The binder covered a patch of β-sheet, bordered by loops and a short helical stretch, on an NAD(P)(+)--arginine ADP-ribosyltransferase from bdelloid rotifers (Bdelloidea).

Target sequence: MATGKATRSAQQRILRNIEMTEGFYNTFSTITDYKEIPLVPLDIAVEPLISLLPKIESYAKSAMEGCENPPADGLTKDMSGAIRLYSIEEQLEGEPLYAILNRILRTENRQQLKPWLLYLKLLHTALSHLPSIREVVYRGVKLDLSNQYRTKEKIKWPSFSSCTTTITVLQSEQLYGIMGPRTMFAIDCHSGKNIRNHSAYPLEEEVLLLPGTEFKITGFLKQGDNLHMIQLKQIESARSSSSPLPDPVISRPISGDTVAGN

Starting binder, 78 residues: SLIEELFDAIENNPGEAKPLFKEAMKETTNPEMKRVLKELFEVFNKKVDDDDDDSEATRKIQELMMKLFVLYFKAQSQ

Modelled complex:
């Protein structure tokens, strides 16, 4: 029996978001290049995605309706709604929005990124207004990733990374479990963003690390044959050189958008 | 390392873990690490003595191991 608990699943989302790790270092123009992408309301931000993900329009509307009024942290409703939309578990073409987006961020195919650019700009801007977390956060994956990390001094994660400050969240039977090959990251971060005030699942205490976050690998330990522990320390990213992003798709006039000329 | 041997023994060779705990507590000079090691030892012994598959004890052990892991490498990086 599939219960709502099995598919309720924000904790599973935290564990499921790490699919590629090693050698995926070529994507980091997305953060730097967002400066030239216009900041638009959420309904406009998702328009380029509607033909690919037809339900995204209704989910964006629901995310706006679910926001506090006024939103916490000094965010606009569109900014808070962008975070809420990222956090939902409802499926778009068979998987949640965050899973689709993070897979695209990990690929080298920048054409797939093009319809996301307005939404990513809005989401990035919203997250940048949140207070930064300077503490240890944790992320777990039901895979042995230790070999991919052992030979590297530094690593950079190209997608959003969902973490928690609470180890026991990872240990639930639906997420991390206690059996089989597993990797647990302990991450000493200084720019993590706690999205509790804007997430559809505030009780998860989810902390996001932004795409392009770079780490020094500072430790490895193993418990038995199956649990691999990796310690990462966030470092200041070099401003990496990047390929130009494609122009965003904009289909309607952008109100209050004098920012586009910067 | 002794911490690496201990972590392996907890999962794979529980009967060999007790001497490793004692050696680790003797070698550790950091008071916070010693307190975590002591708590981990107590939970480990209770799980072994109770001879059950209590998921809660296993979760507590893993939580304490992660805390010890963080403390260990924090000390190395200072």
């Amino acid at each position: 029996m599939a219960t709502g608990k099995a598919t309720r699943s924000a904790q599973q989302r935290i564990l499921r978001n790490i699919e590629m790790t090693e050698g995926f270092y070529n994507t980091f123009s997305t953060i730097t290049d967002y400066k030239e992408i216009p900041l638009v309301p959420l309904d406009i931000a998702v328009e380029p995605l509607i033909s690919l993900l037809p339900k995204i329009e209704s989910y964006a509307k629901s995310a706006m309706e679910g926001c506090e009024n006024p939103p916490a942290d000094g965010l606009t409703k569109d900014m808070s709604g962008a975070i809420r939309l990222y956090s939902i578990e409802e499926q778009l073409e068979g998987e949640p929005l965050y899973a689709i987006l993070n897979r695209i961020l990990r690929t080298e195919n920048r054409q797939q990124l093009k319809p996301w650019l307005l939404y990513l700009k809005l989401l990035h801007t919203a997250l940048s207004h949140l207070p930064s977390i300077r503490e240890v956060v944790y992320r777990g994956v039901k895979l042995d990733l230790s070999n991919q990390y052992r030979t590297k001094e530094k690593i950079k994660w190209p997608s959003f990374s969902s973490c928690t400050t609470t180890i026991t969240v990872l240990q639930s039977e639906q997420l991390y479990g206690i059996m089989g090959p597993r990797t647990m990251f302990a991450i000493d971060c200084h720019s993590g963003k706690n999205i509790r005030n804007h997430s559809a699942y505030p009780l998860e205490e989810e902390v996001l690390l932004l795409p392009g976050t770079e780490f020094k690998i500072t430790g490895f330990l193993k418990q038995g044959d199956n649990l691999h522990m990796i310690q990462l320390k966030q470092i200041e990213s070099a401003r990496s050189s990047s390929s130009p992003l494609p122009d965003p798709v904009i289909s309607r006039p952008i109100s209050g958008d004098t920012v586009a000329g910067n | 390392s002794l911490i690496e041997e201990l972590f392996d023994a907890i999962e794979n060779n529980p009967g060999e873990a007790k001497p490793l705990f004692k050696e680790a507590m003797k070698e550790t000079t950091n008071p916070e690490m010693k307190r975590v090691l002591k708590e981990l030892f107590e939970v480990f012994n209770k799980k072994v003595d109770d001879d059950d598959d209590d998921s809660e004890a296993t979760r507590k052990i893993q939580e304490l191991m992660m805390k010890l892991f963080v403390l260990y490498f924090k000390a190395q990086s200072q």

The target's strands presented Val136, Tyr138, Met184, Ala186, Leu221 and Met229, a largely hydrophobic surface, with Ile167 and Gln171 on the helical side and Gln223 toward an edge. The minibinder laid helix 4 across this patch, while helix 1 met the stretch from Leu221 to Gly224. Every structure and effect described here came from a computer prediction of the interface, and none was measured. Each step made one or more swaps in the parent sequence, the best design up to that point.

## Step 1: position 70

The swap p.Val70Ala, in helix 4, was favored by the calculation and entered the parent sequence. Valine had rested against the target's Val136, whereas alanine sat against Tyr138. Elsewhere the binder's Lys67, Phe73 and Lys74 reached Ile167, Gln231 and Asp188, respectively, while its Thr58 and Gln62 left Ile178. The smaller side chain probably let this end of the helix settle onto the sheet.

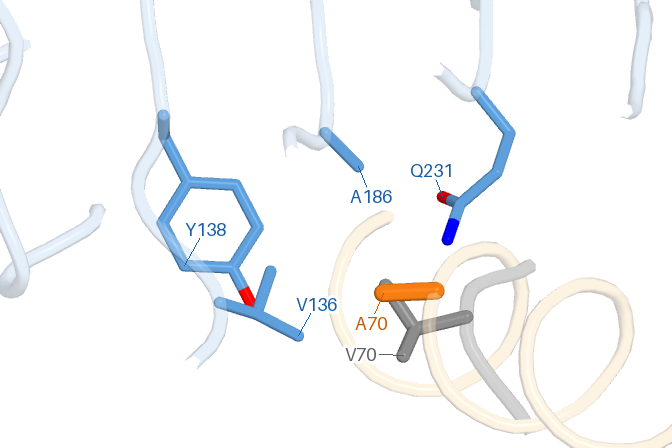
The p.Val70Ala swap near Val136, Tyr138, Ala186 and Gln231, with the old side chain gray, the new one orange and target residues blue. These views use one predicted model apiece and draw its polar contacts as dashes; a bond that most other predictions lack is treated as absent in the text.

## Step 2: positions 11, 62 and 65

Together, p.Glu11Asp, p.Gln62Glu and p.Met65Ser made a better predicted binder, and all three were carried forward. In helix 1, Asp11 kept the glutamate's hydrogen bond to the target's Gln223 and added one to the Gly224 backbone. In helix 4, Glu62 formed a salt bridge with Arg182, which the glutamine had only grazed, and Ser65 hydrogen-bonded to Gln223, where methionine had simply packed. Short polar groups plausibly suited this polar edge, but the whole binder also shifted, and no single swap could be credited.

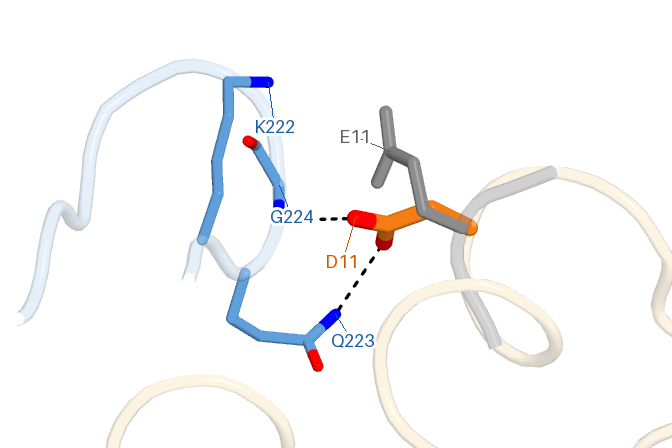
The p.Glu11Asp swap beside the target's Lys222, Gln223 and Gly224, with the old binder overlaid on the new pose.

## Step 3: position 70

With p.Ala70Gly the prediction was about the same, so alanine stayed. Glycine preserved a backbone hydrogen bond to the target's Tyr138 but gave up the methyl group's packing against Tyr138 and Ile167. That packing apparently mattered less than keeping the position small.

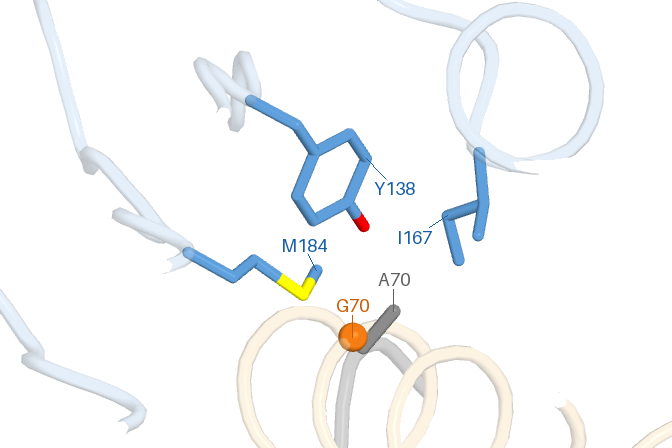
The p.Ala70Gly swap with the target's Tyr138, Ile167 and Met184.

## Step 4: position 77

The calculation favored p.Ser77Val, near the end of helix 4, and the parent sequence took it up. Serine had touched only the target's Asp188; valine kept that contact and extended to Val136. The binder's Gln76 also gained a hydrogen bond to Gln231, although Ser65 lost its bond to Gln223. A compact nonpolar side chain likely covered Val136 in a way that serine could not.

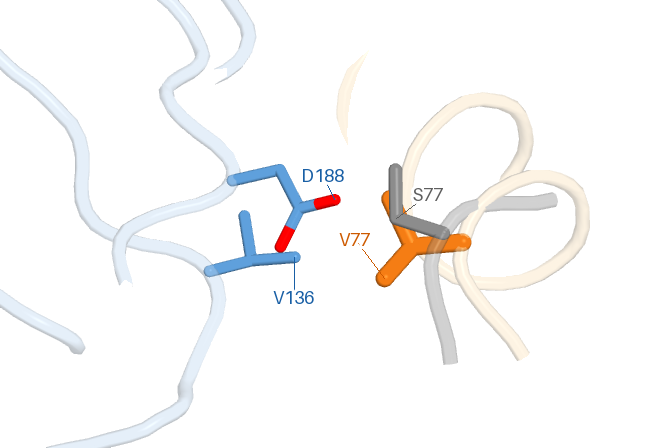
The p.Ser77Val swap next to the target's Val136 and Asp188.

## Step 5: position 4

Introducing p.Glu4Phe into helix 1 gave a poorer predicted binder, and it was dropped. Glutamate had merely brushed the target's Phe220 and Leu221, while the new ring lay on Gly219 and Leu221. However, the binder's Ile3 came off Leu221, Phe7 came off Met229, and Gln76 lost its hydrogen bond. The ring may have made its contacts at its neighbors' expense.

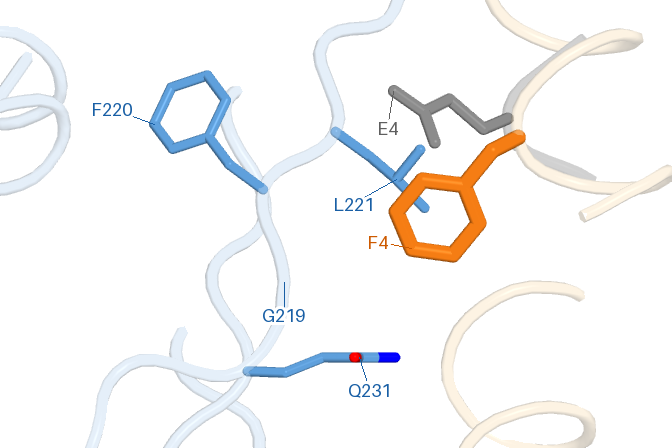
The p.Glu4Phe swap with the target's Gly219, Phe220, Leu221 and Gln231.

## Step 6: position 73

The swap p.Phe73Tyr left the prediction essentially level and was not kept. Both rings lay across the target's Val136, Ala186, Ile187, Asp188 and Gln231, and the hydroxyl allowed an extra hydrogen bond to the Leu232 backbone. Such a bond often does little more than replace one to water, which may be why it brought no clear gain.

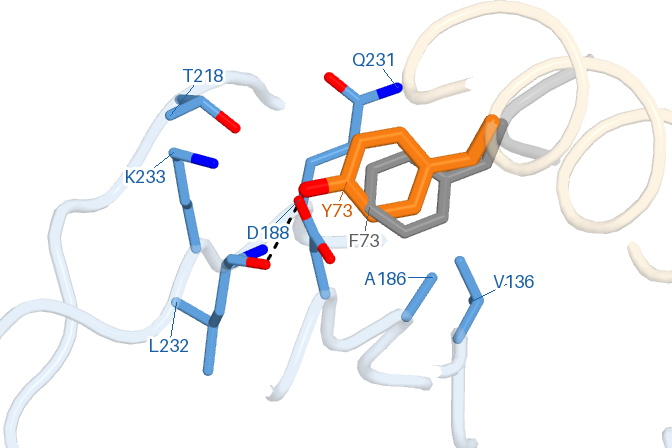
The p.Phe73Tyr swap among the target's Val136, Ala186, Asp188, Gln231 and Leu232.

## Step 7: position 63

The calculation was indifferent to p.Glu63Met, so glutamate remained. Methionine packed against the target's Gln171, where glutamate had leaned on Leu175, and the backbone hydrogen bond to Gln171 survived. The negative charge on this part of helix 4 seemed dispensable.

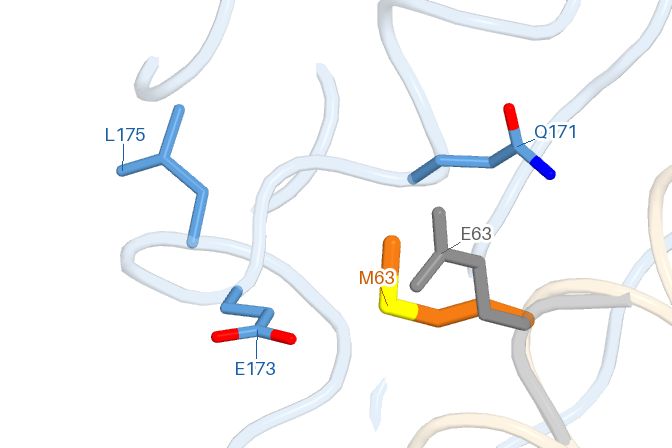
The p.Glu63Met swap beside the target's Gln171, Glu173 and Leu175.

## Step 8: position 7

The helix 1 swap p.Phe7Trp was disfavored by the calculation and set aside. Tryptophan met the same target residues as phenylalanine, Leu221 and Met229. The binder's Ile3 lost Leu221, but Glu62 reached Leu227 and Ser65 regained its bond to Gln223, so the contacts offered no clear explanation. The broader indole may simply have fitted less comfortably.

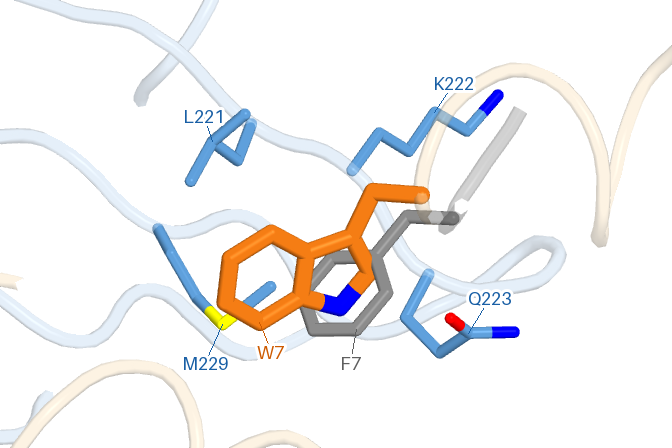
The p.Phe7Trp swap with the target's Leu221, Lys222, Gln223 and Met229.

## Step 9: position 63

Reversing the charge with p.Glu63Lys made no appreciable difference to the prediction, and the parent sequence stood. Like methionine, lysine traded packing on the target's Leu175 for Gln171 and kept the backbone hydrogen bond. Acidic, neutral and basic side chains had now fared alike, as one would expect if the useful contact ran through the main chain.

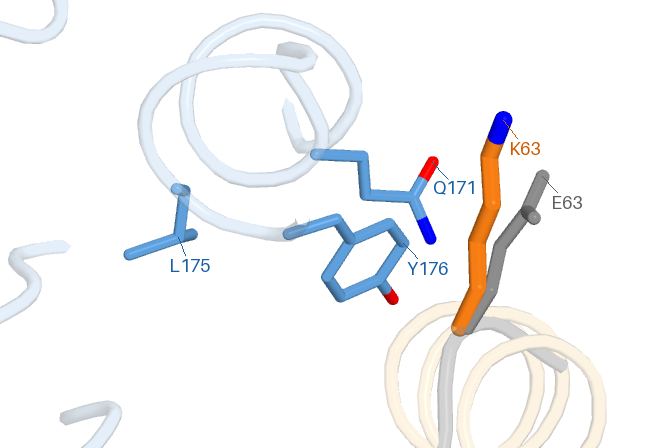
The p.Glu63Lys swap near the target's Gln171, Leu175 and Tyr176.

## Step 10: position 65

The design carrying p.Ser65Leu was a poorer predicted binder, and serine was retained. Leucine touched the target's Gln223, as serine had, but the binder's Asp11 lost its hydrogen bond to that glutamine and Ile61 lost its packing there. A bulky nonpolar group probably crowded a residue that both binder helices shared. That reading was consistent with the earlier replacement of methionine, although that swap had not been tested alone.

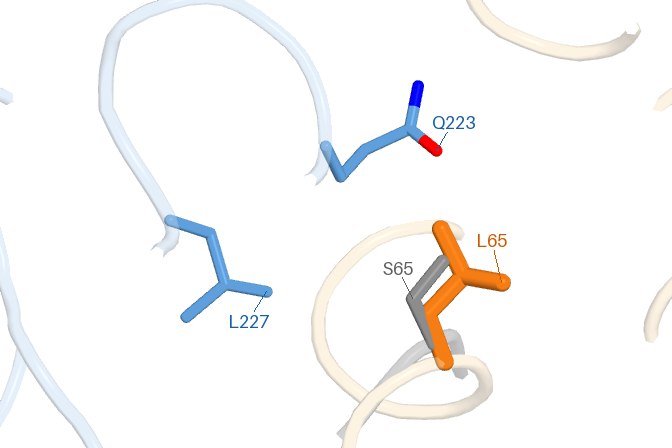
The p.Ser65Leu swap with the target's Gln223 and Leu227.

## Step 11: position 70

Tried on the parent sequence that now contained Val77, p.Ala70Gly came out about even in the calculation and was not adopted. Packing against the target's Tyr138 and Ile167 gave way to a backbone hydrogen bond with Tyr138. The binder's Glu4 picked up Leu221, while Gln76 let go of Gln231. As before, the methyl group appeared to be optional.

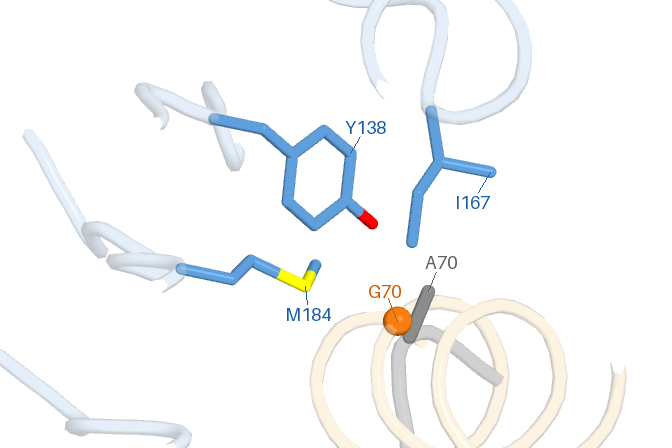
The p.Ala70Gly swap shown against the target's Tyr138, Ile167 and Met184.

## Step 12: position 70

The calculation disfavored p.Ala70Ile, leaving alanine in place. Isoleucine kept the contacts with the target's Tyr138 and Ile167 and added Met184, but the binder's Glu63 and Met66 both lost their hold on Gln171. Taken with valine, alanine and glycine, this suggested a tight spot where a larger, β-branched side chain propped the helix away from its preferred seat.

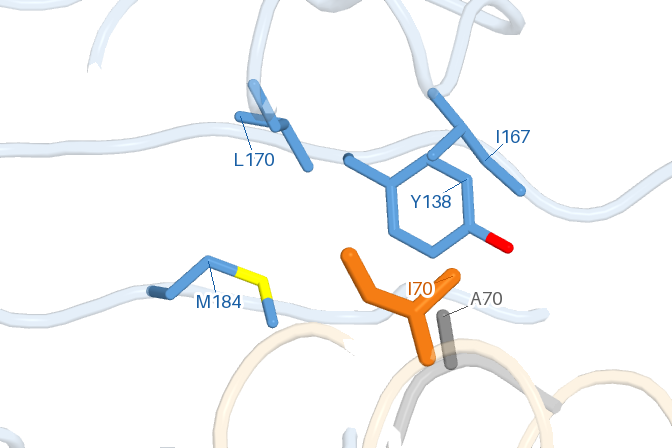
The p.Ala70Ile swap among the target's Tyr138, Ile167, Leu170 and Met184.

## Step 13: position 67

Another charge reversal in helix 4, p.Lys67Glu, was neutral in the calculation and was not carried forward. Lysine and glutamate each only skimmed the target's Gln171, and nothing else changed at the interface. The side chain was presumably too peripheral for its charge to matter.

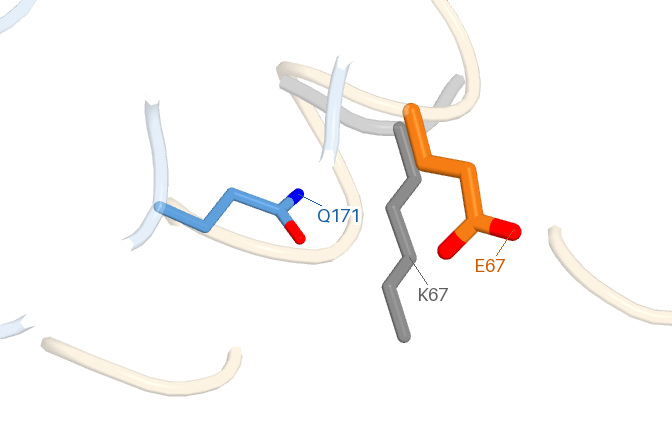
The p.Lys67Glu swap beside the target's Gln171.

## Step 14: position 69

The swap p.Phe69Glu produced a far poorer predicted binder and was discarded. From the middle of helix 4, phenylalanine had spanned the target's Met184, Ala186, Leu221, Met229 and Gln231; glutamate retained only Leu221 and Met229. The binder's Asp11 and Gln76 also lost their hydrogen bonds to Gln223 and Gln231. The likely cost was twofold: the ring no longer covered the hydrophobic center, and a carboxylate sat there without a compensating charge.

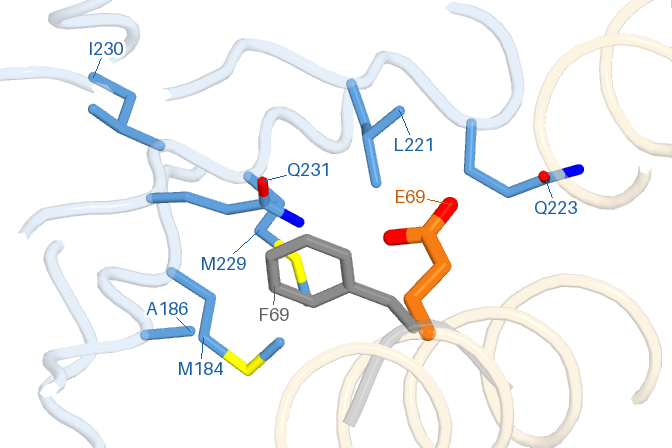
The p.Phe69Glu swap over the target's Met184, Ala186, Leu221, Met229 and Gln231.

## Step 15: position 77

Valine stayed in the parent sequence after p.Val77Phe was disfavored by the calculation. The ring still touched the target's Asp188 but no longer packed against Val136. Serine had missed Val136 too, so the advantage of valine seemed to lie in a shape that reached this residue, which greater hydrophobic bulk could not replace.

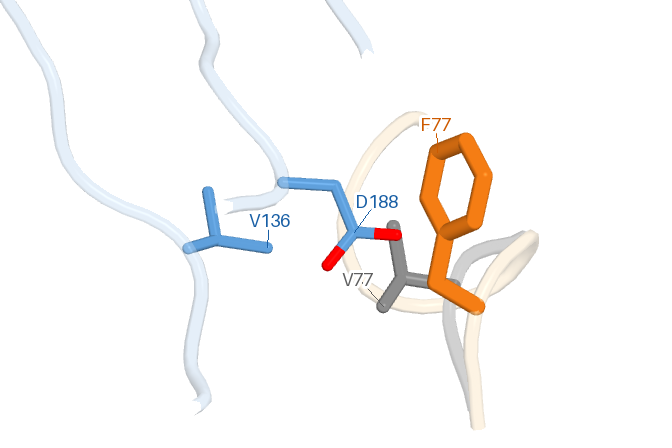
The p.Val77Phe swap with the target's Val136 and Asp188.

## Step 16: positions 8, 62, 72 and 73

The combination of p.Asp8Lys, p.Glu62Gln, p.Tyr72His and p.Phe73Val was favored by the calculation and became the parent sequence. Position 8 had no lasting target contact before or after, and His72 lost the tyrosine's faint touch on Gln231. Gln62, the original residue restored, gave up the salt bridge to the target's Arg182 and packed on Leu227. Val73 kept Val136, Ala186 and Gln231 while releasing Ile187 and Asp188.

Elsewhere, the binder's Asp11 exchanged its hydrogen bond to Gln223 for a salt bridge with Lys222, and Arg59 bonded to the Leu175 backbone. The gain could not be assigned to any one swap, but in this setting neither the Arg182 salt bridge nor a ring at position 73 was required.

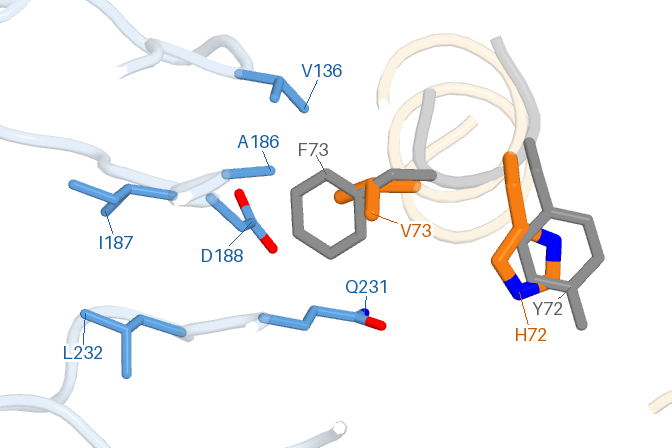
The p.Phe73Val and p.Tyr72His swaps near the target's Val136, Ala186, Asp188 and Gln231.

## Step 17: position 7

With p.Phe7Tyr the predicted binding hardly moved, and phenylalanine was kept. Either ring packed against the target's Leu221, Gln223 and Met229. The binder's Ile3 returned to Leu221, and Asp11 switched from Lys222 back to Gln223. Alongside the tryptophan result, this suggested room for a single ring, with or without a hydroxyl.

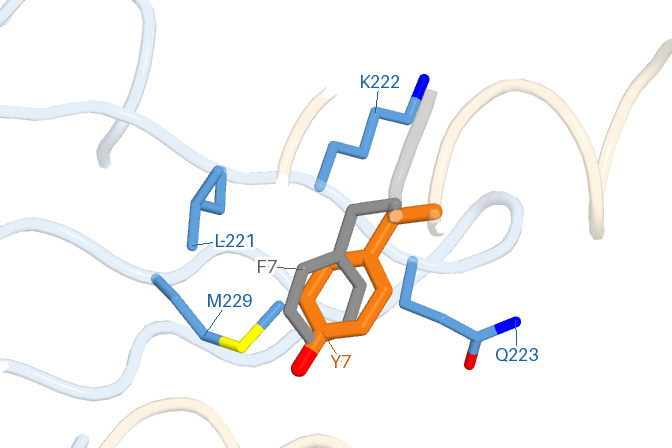
The p.Phe7Tyr swap with the target's Leu221, Lys222, Gln223 and Met229.

## What the predictions favored on this target

The best design was the one from step 16, a far better predicted binder than the starting design, with a confidently modelled interface. It differed from the start by p.Asp8Lys, p.Glu11Asp, p.Met65Ser, p.Val70Ala, p.Tyr72His, p.Phe73Val and p.Ser77Val.

Final sequence: SLIEELFKAIDNNPGEAKPLFKEAMKETTNPEMKRVLKELFEVFNKKVDDDDDDSEATRKIQELSMKLFALHVKAQVQ

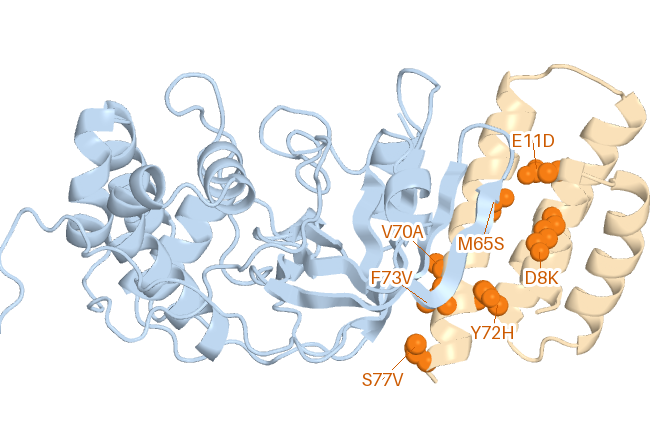
The whole final complex, with the target pale blue, the binder pale orange and side chains that differ from the start as orange spheres.

The predictions favored a hydrophobic center built on the binder's Phe69, lying over the target's Met184, Ala186, Leu221 and Met229. Beside it, Met66, which was never varied, filled the region around Leu170, Leu175, Met184 and Leu227. From helix 1, phenylalanine or tyrosine at position 7 covered Leu221 and Met229.

Around that center, compact side chains did well: alanine or glycine at position 70 facing Tyr138, and valine at 77 against Val136. Valine at 73 and the short polar Asp11 and Ser65 near Gln223 also belonged to favored designs, though each arrived with other swaps. Binder positions 63 and 67 tolerated either charge.

The calculation argued most strongly against replacing Phe69 with an acidic residue. It also disfavored extra bulk, namely phenylalanine at 4 or 77, tryptophan at 7, leucine at 65, and valine or isoleucine at 70, even where the larger residue made new contacts of its own.